How does a small protein hold on to a surface built mostly of strands, where aromatic rings lie beside charged side chains? It has to cover the greasy patches while giving polar groups partners to replace the water they lose. That was the problem posed to a 65-residue minibinder by a DUF6265 domain-containing protein from Aliiglaciecola.

Here was the target: MQRLISLISVAILVFFGQSTLNTAKASCTTLSQLDWILGTWQTQPDGNTQETWYKISEDTFSGIGSSRNSAGKLQQQESMRLVQMQSDLFYLAKVGHNSMPIPFRVTKCAENSVTFENPTHDFPNKLVYMRTKNKMHVAVSGFNNKGFDVHYQLASQD

And here was the starting binder: MTEEERRRALGSPPPMTREELLEALRRARRRGDDVEALINLMRKSVLDVTPEELEEIVEQFRREQ

Computed backbone of the complex, before any changes:
């Protein structure tokens, strides 16, 4: 009889590979892991748009986005939330005056990066916030993973 | 590091065309989403189209109503 029965023991070692996949699932489970998002962020290079995040409670951050045209006139102001529901984190886009908020669930999280997804939308259905020192890059995507980027810099008072 | 490698490392998505931007607005309207919020998101973003081209896309979209 062949020693190939030992290959079944090697198949048991495959479980170690599956264990490594759980790190991508074991993302942020408490909102404080996203404290690096807090502050006031301004678009580059013109600074005409700001996104401000502040802590309301241990389970809620409040976000305010505002934009001005080249003449400095306020064009839009939006409210967002980052909320914790048990061990899940959500980005709630408050879309417009009459629209219900659109939830995006955290699907990936790292020290300075977080991914929010809503697969029921075709665009946008994915937001990635990535911080490097005083810069924040927001990747917005859908439609075959196509999209665009928003580039922020932390305002000088933060 | 090449531009493609830098873009991948930052998680930047492949860019949308003029037609894809317009279709995103059309689909948002059909879903009942806040189209003005999406337009403002596009205005603050780095796009392959110029700001002038984006405003042409928005004008075309509004005329279709």
């Amino acid at each position: 009889m062949q020693r190939l029965i030992s290959l079944i023991s090697v198949a048991i070692l495959v479980f170690f590979g599956q264990s490594t996949l759980n790190t991508a699932k074991a993302s942020c489970t408490t909102l404080s892991q996203l404290d690096w998002i807090l502050g006031t962020w301004q678009t580059q290079p013109d600074g005409n748009t700001q996104e401000t995040w502040y802590k309301i409670s241990e389970d809620t951050f409040s976000g305010i986005g505002s934009s001005r045209n080249s003449a400095g006139k306020l064009q839009q102001q939006e409210s967002m939330r980052l909320v914790q529901m048990q061990s899940d984190l959500f980005y709630l886009a408050k879309v417009g005056h009459n629209s219900m908020p659109i939830p995006f669930r955290v699907t990936k999280c790292a020290e300075n990066s977080v991914t929010f997804e809503n697969p029921t939308h075709d665009f946008p259905n994915k937001l990635v916030y990535m911080r490097t020192k005083n810069k924040m890059h927001v990747a917005v995507s859908g439609f075959n993973n196509k999209g665009f980027d928003v580039h922020y810099q932390l305002a000088s008072q933060d | 590091m090449t531009e493609e490698e830098r873009r991948r490392a930052l998680g930047s998505p492949p860019p949308m065309t003029r037609e894809e931007l317009l279709e995103a607005l059309r689909r948002a309207r059909r879903r009942g989403d806040d189209v003005e919020a999406l337009i403002n998101l596009m205005r603050k973003s780095v796009l392959d189209v110029t700001p002038e081209e984006l405003e042409e896309i928005v004008e075309q979209f509004r005329r279709e109503q």

Every structure and effect I'll describe was computed, and none was measured.

For the binder's Pro14Ala variant, the predicted strength of binding persisted. This loop proline lay against target Lys146 and made a backbone hydrogen bond to Gly147. Alanine lost the first contact, kept the second and added a backbone bond to target Asn145, perhaps an even trade. The starting design stayed.

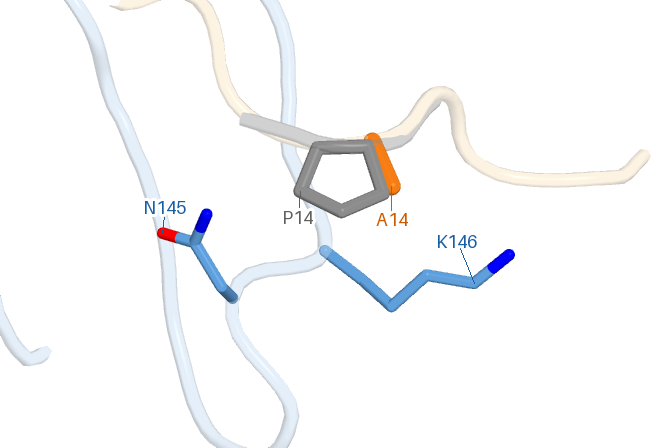
Pro14Ala is shown with the old side chain gray, the new one orange, and target Asn145 and Lys146 blue. In every panel, a dashed line is a polar contact in that particular model; a bond that most other predictions lack is treated as absent in the text.

The Asp34Glu variant was predicted to bind far less tightly than the best design so far. The loop aspartate had no steady target partner, yet with one extra methylene the binder could not be placed reliably. The contacts didn't explain why.

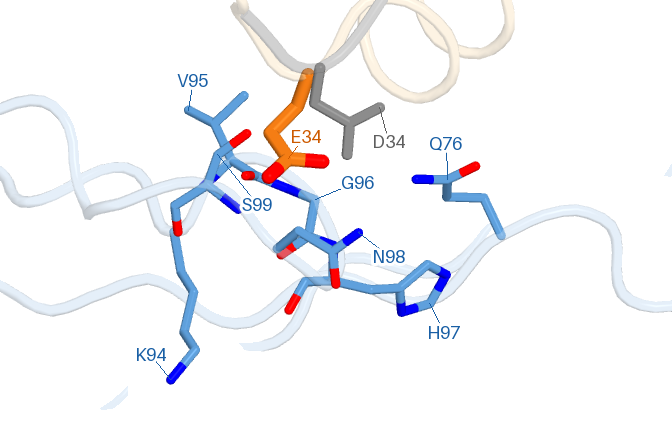
Asp34Glu is overlaid on the earlier pose, near target Lys94, Val95 and Gly96.

The Glu20Val mutation severely compromised predicted affinity. From the binder's second helix, glutamate had formed a salt bridge with target Lys146. The variant had no dependable binding pose, possibly because valine lacks the charge and also suits helices less well.

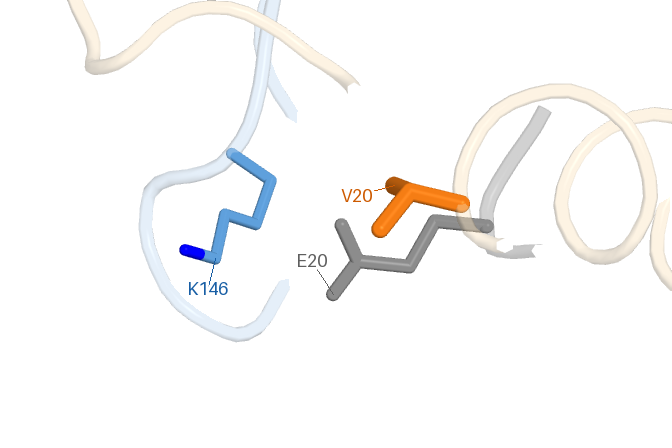
Glu20Val appears beside target Lys146.

Next came Gly32Leu, a large regression in modelled binding. This loop glycine made no lasting target contact, and the variant's placement was uncertain. The loop may have needed a backbone turn that glycine makes easily and leucine resists.

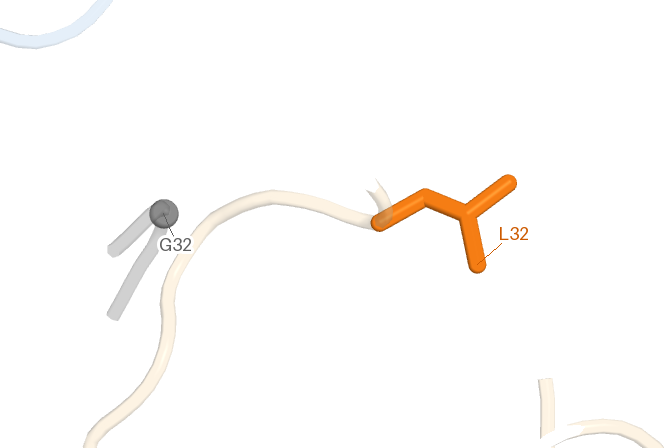
Gly32Leu is laid onto the earlier pose, with no target residue close enough to draw.

Ser45Ala left the binder's predicted hold far tighter. Both residues, in the loop after the third helix, rested against target Phe148, so the partner was unchanged. My inference is that a hydroxyl was costly to bury beside that ring, where a plain methyl was comfortable. This became the best design so far.

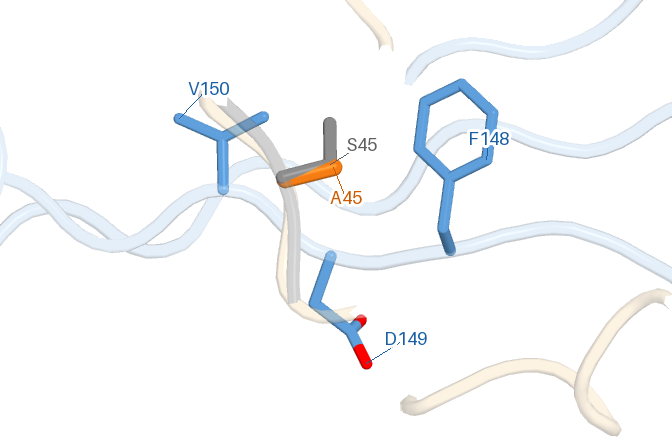
Ser45Ala is shown with target Phe148, Asp149 and Val150.

Pro14Ala is worth a second look, because on top of Ser45Ala it hardly moved predicted binding. Alanine again exchanged contact with target Lys146 for a backbone bond to Asn145, while the Gly147 bond survived. The backbone seemed to matter more than the side chain, and the mutation wasn't kept.

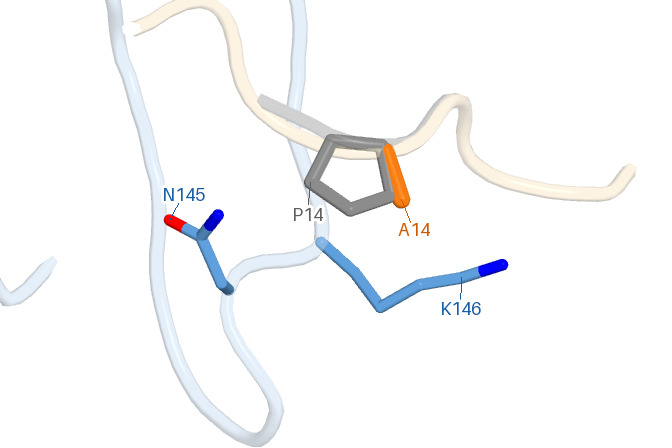
Pro14Ala appears beside target Asn145 and Lys146.

For the Ala24Phe variant, the expected strength of binding shrank sharply. Alanine, in the second helix, had nestled against target Phe123, and with phenylalanine no convincing pose emerged. Pairing aromatic rings can sound attractive, but there was probably room only for something small.

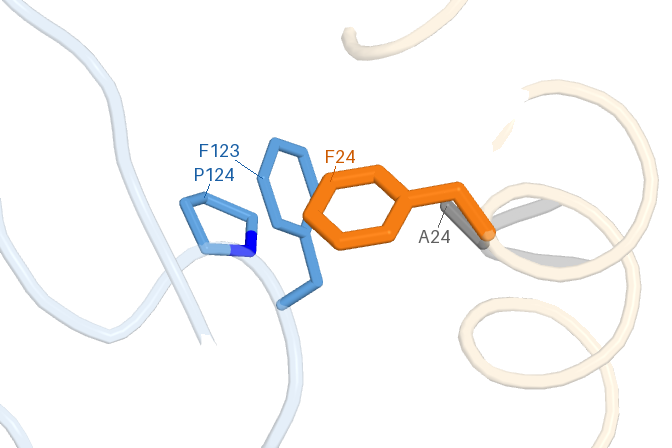
Ala24Phe is superimposed on the earlier pose, beside target Phe123 and Pro124.

The Asn40Arg variant was predicted to bind more tightly than the best design so far. In the third helix, asparagine had touched target Gln76 and hydrogen-bonded to Glu78. Arginine lay along target Gln77 and formed a salt bridge with Glu78. That charge pairing apparently outweighed contacts lost elsewhere, with target Thr49, Lys94 and Lys146. The mutation was carried forward alongside Ser45Ala.

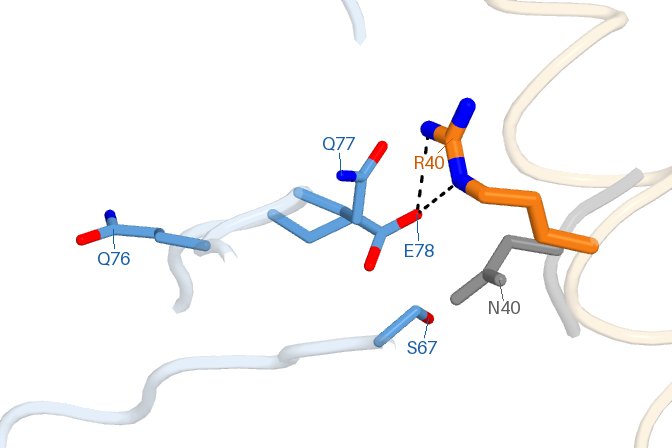
Asn40Arg is shown with target Gln76, Gln77 and Glu78.

The Pro13Gly mutation greatly compromised computed affinity. This loop proline had fitted against target Ser141, Gly147 and Phe148, whereas glycine only grazed Asn145. Removing the ring likely cost both contact surface and stiffness.

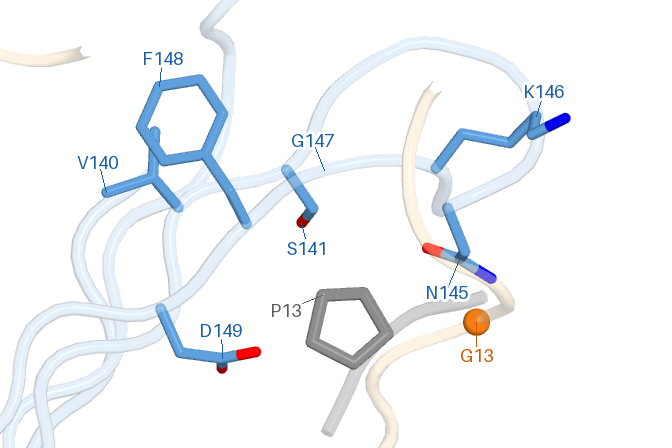
Pro13Gly appears with target Ser141, Asn145, Gly147 and Phe148.

Then came Leu41Val, a predicted regression from the best design so far. Leucine reached from the third helix to target Val140 and Phe148, but valine kept only Phe148. It seemed too short to fill the space, and contacts regained elsewhere didn't compensate.

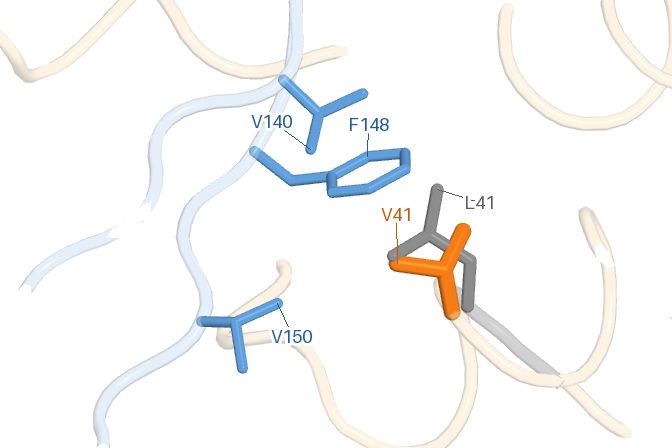
Leu41Val is shown among target Val140, Phe148 and Val150.

Arg40Thr left the modelled hold far looser. Threonine touched target Gln76, giving up Gln77 and the salt bridge to Glu78. Notice the trend: arginine paired charges with that glutamate, asparagine offered a hydrogen bond, and threonine did neither, which suggests that engaging it mattered.

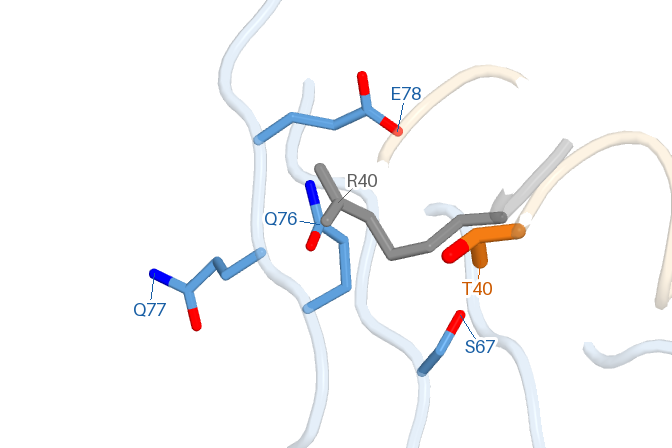
Arg40Thr appears with target Gln76, Gln77 and Glu78.

Arg31His deserves a look, because it impaired predicted binding. From the second helix, arginine made a salt bridge with target Asp122 and a hydrogen bond to the backbone of Phe123. Histidine merely leaned on Asp122, presumably being too short and too seldom charged to do either job.

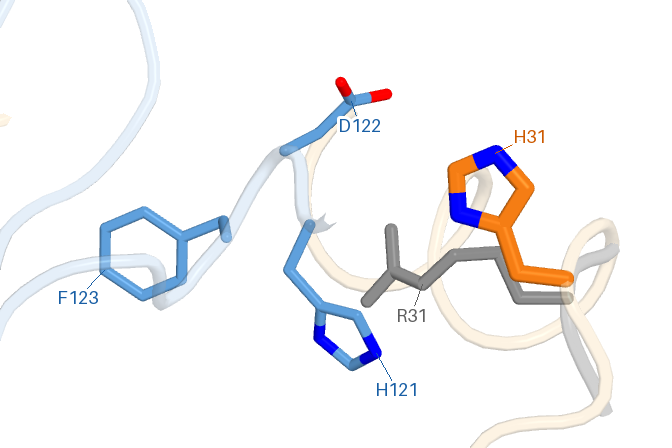
Arg31His is shown beside target His121, Asp122 and Phe123.

For the Met16Asn variant, the computed strength of binding fell steeply. This loop methionine had stretched across target Phe123, Lys146, Gly147 and Phe148. The variant couldn't be positioned with confidence, plausibly because a short polar amide is a poor cover for aromatic rings.

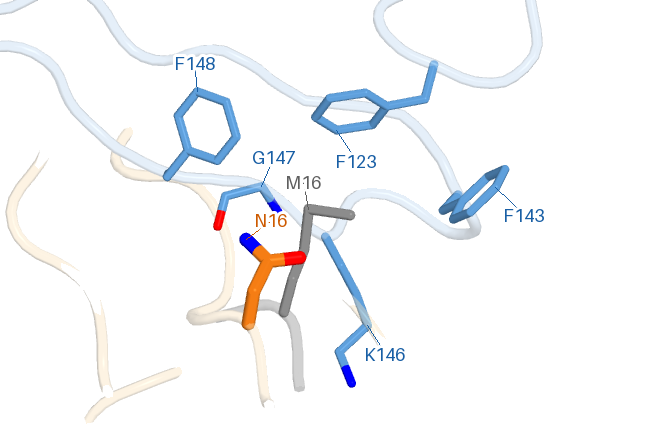
Met16Asn is overlaid on the earlier pose, near target Phe123, Lys146, Gly147 and Phe148.

The Val46Arg variant was predicted to bind about as tightly as the best design so far. The loop's backbone hydrogen bond to target Asp149 survived, and arginine added contact with His151. A position working through its backbone might well tolerate such different side chains. Valine stayed.

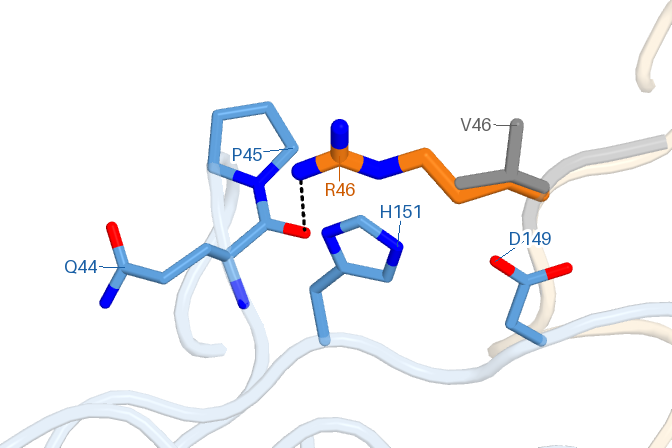
Val46Arg appears with target Asp149 and His151.

The Leu41Ile mutation reduced predicted affinity. Like valine, isoleucine kept target Phe148 and lost Val140. Since it is the same size as leucine, bulk alone couldn't be the explanation. Both replacements branch next to the backbone, so I suspect shape was what counted.

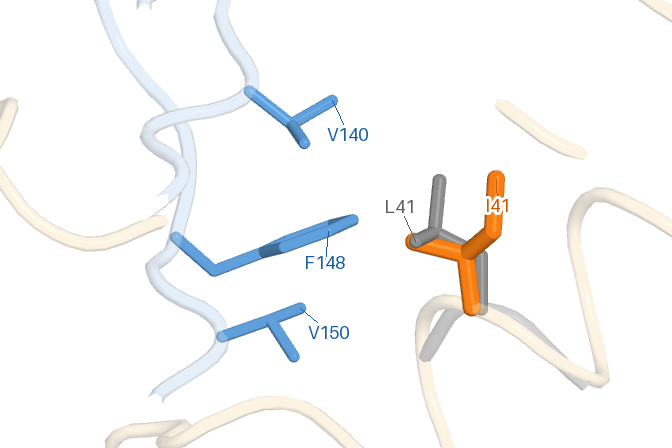
Leu41Ile is shown among target Val140, Phe148 and Val150.

With Pro13Ser, modelled binding took a large step back. Serine retained target Gly147 but lost Ser141 and Phe148. As with glycine, a more flexible residue apparently couldn't stand in for the rigid, nonpolar ring.

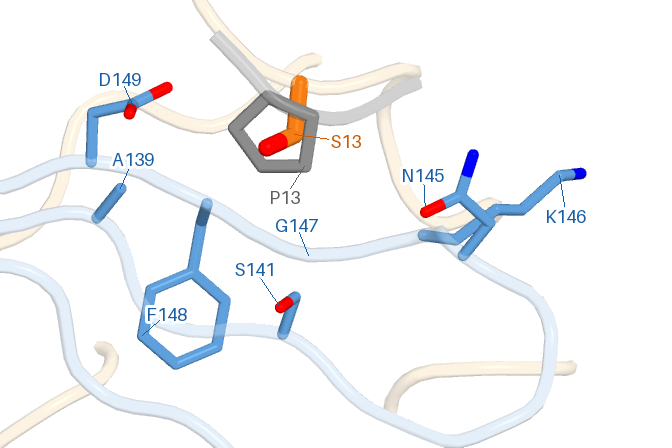
Pro13Ser appears with target Ser141, Gly147 and Phe148.

Arg27Lys left the predicted hold about as it was. This second-helix arginine formed a salt bridge with target Asp122 and lay against Phe143, while lysine only brushed them. Perhaps keeping the positive charge sufficed, with binder Arg31 still engaging that aspartate. The mutation wasn't adopted.

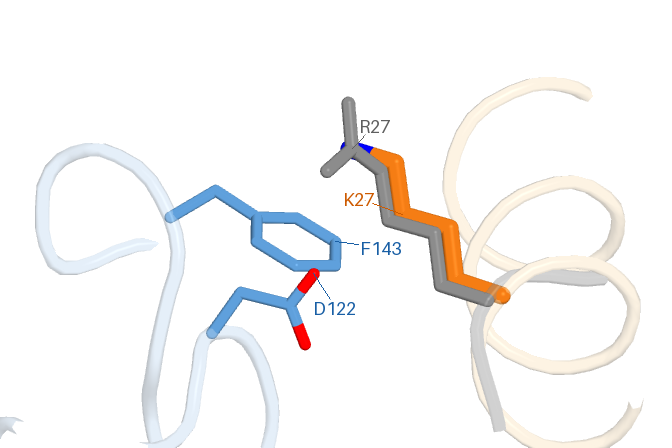
Arg27Lys is shown beside target Asp122 and Phe143.

So the best design overall was Ser45Ala/Asn40Arg, which had a confidently modelled interface and was predicted to bind far better than the start.

Here was its sequence: MTEEERRRALGSPPPMTREELLEALRRARRRGDDVEALIRLMRKAVLDVTPEELEEIVEQFRREQ

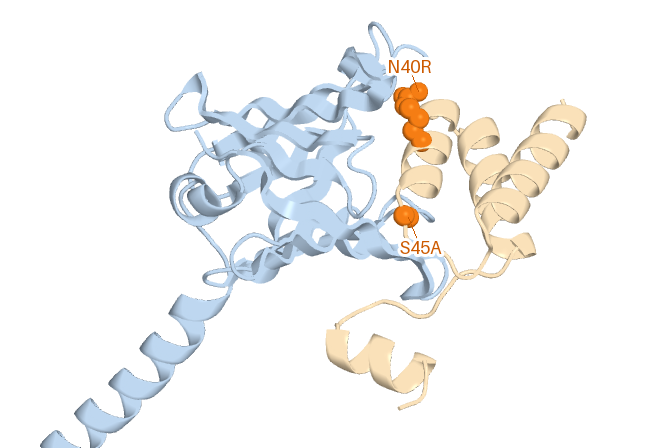
The final complex shows the target in pale blue and the binder in pale orange, with the Ser45Ala/Asn40Arg side chains as orange spheres.

What, then, did this target want? The predictions favored a closely fitted nonpolar cover for target Phe148 and Phe123. On the binder, that meant a rigid proline at 13, a long hydrophobic methionine at 16, leucine's particular shape at 41, and small alanines at 24 and 45.

Around that cover they favored complementary charges: binder Arg40 with target Glu78, binder Arg31 with target Asp122, and binder Glu20 with target Lys146. Binder positions 14 and 46 supplied backbone hydrogen bonds and tolerated the replacements tried, and position 27 accepted lysine.

And the predictions argued against polar side chains at binder positions 16 and 45, bulk at 24, branching next to the backbone at 41, and giving up the ring at 13 or the charges at 20, 31 and 40. They also favored leaving binder Gly32 and Asp34 alone, a reminder that a loop residue with little target contact may still be costly to change.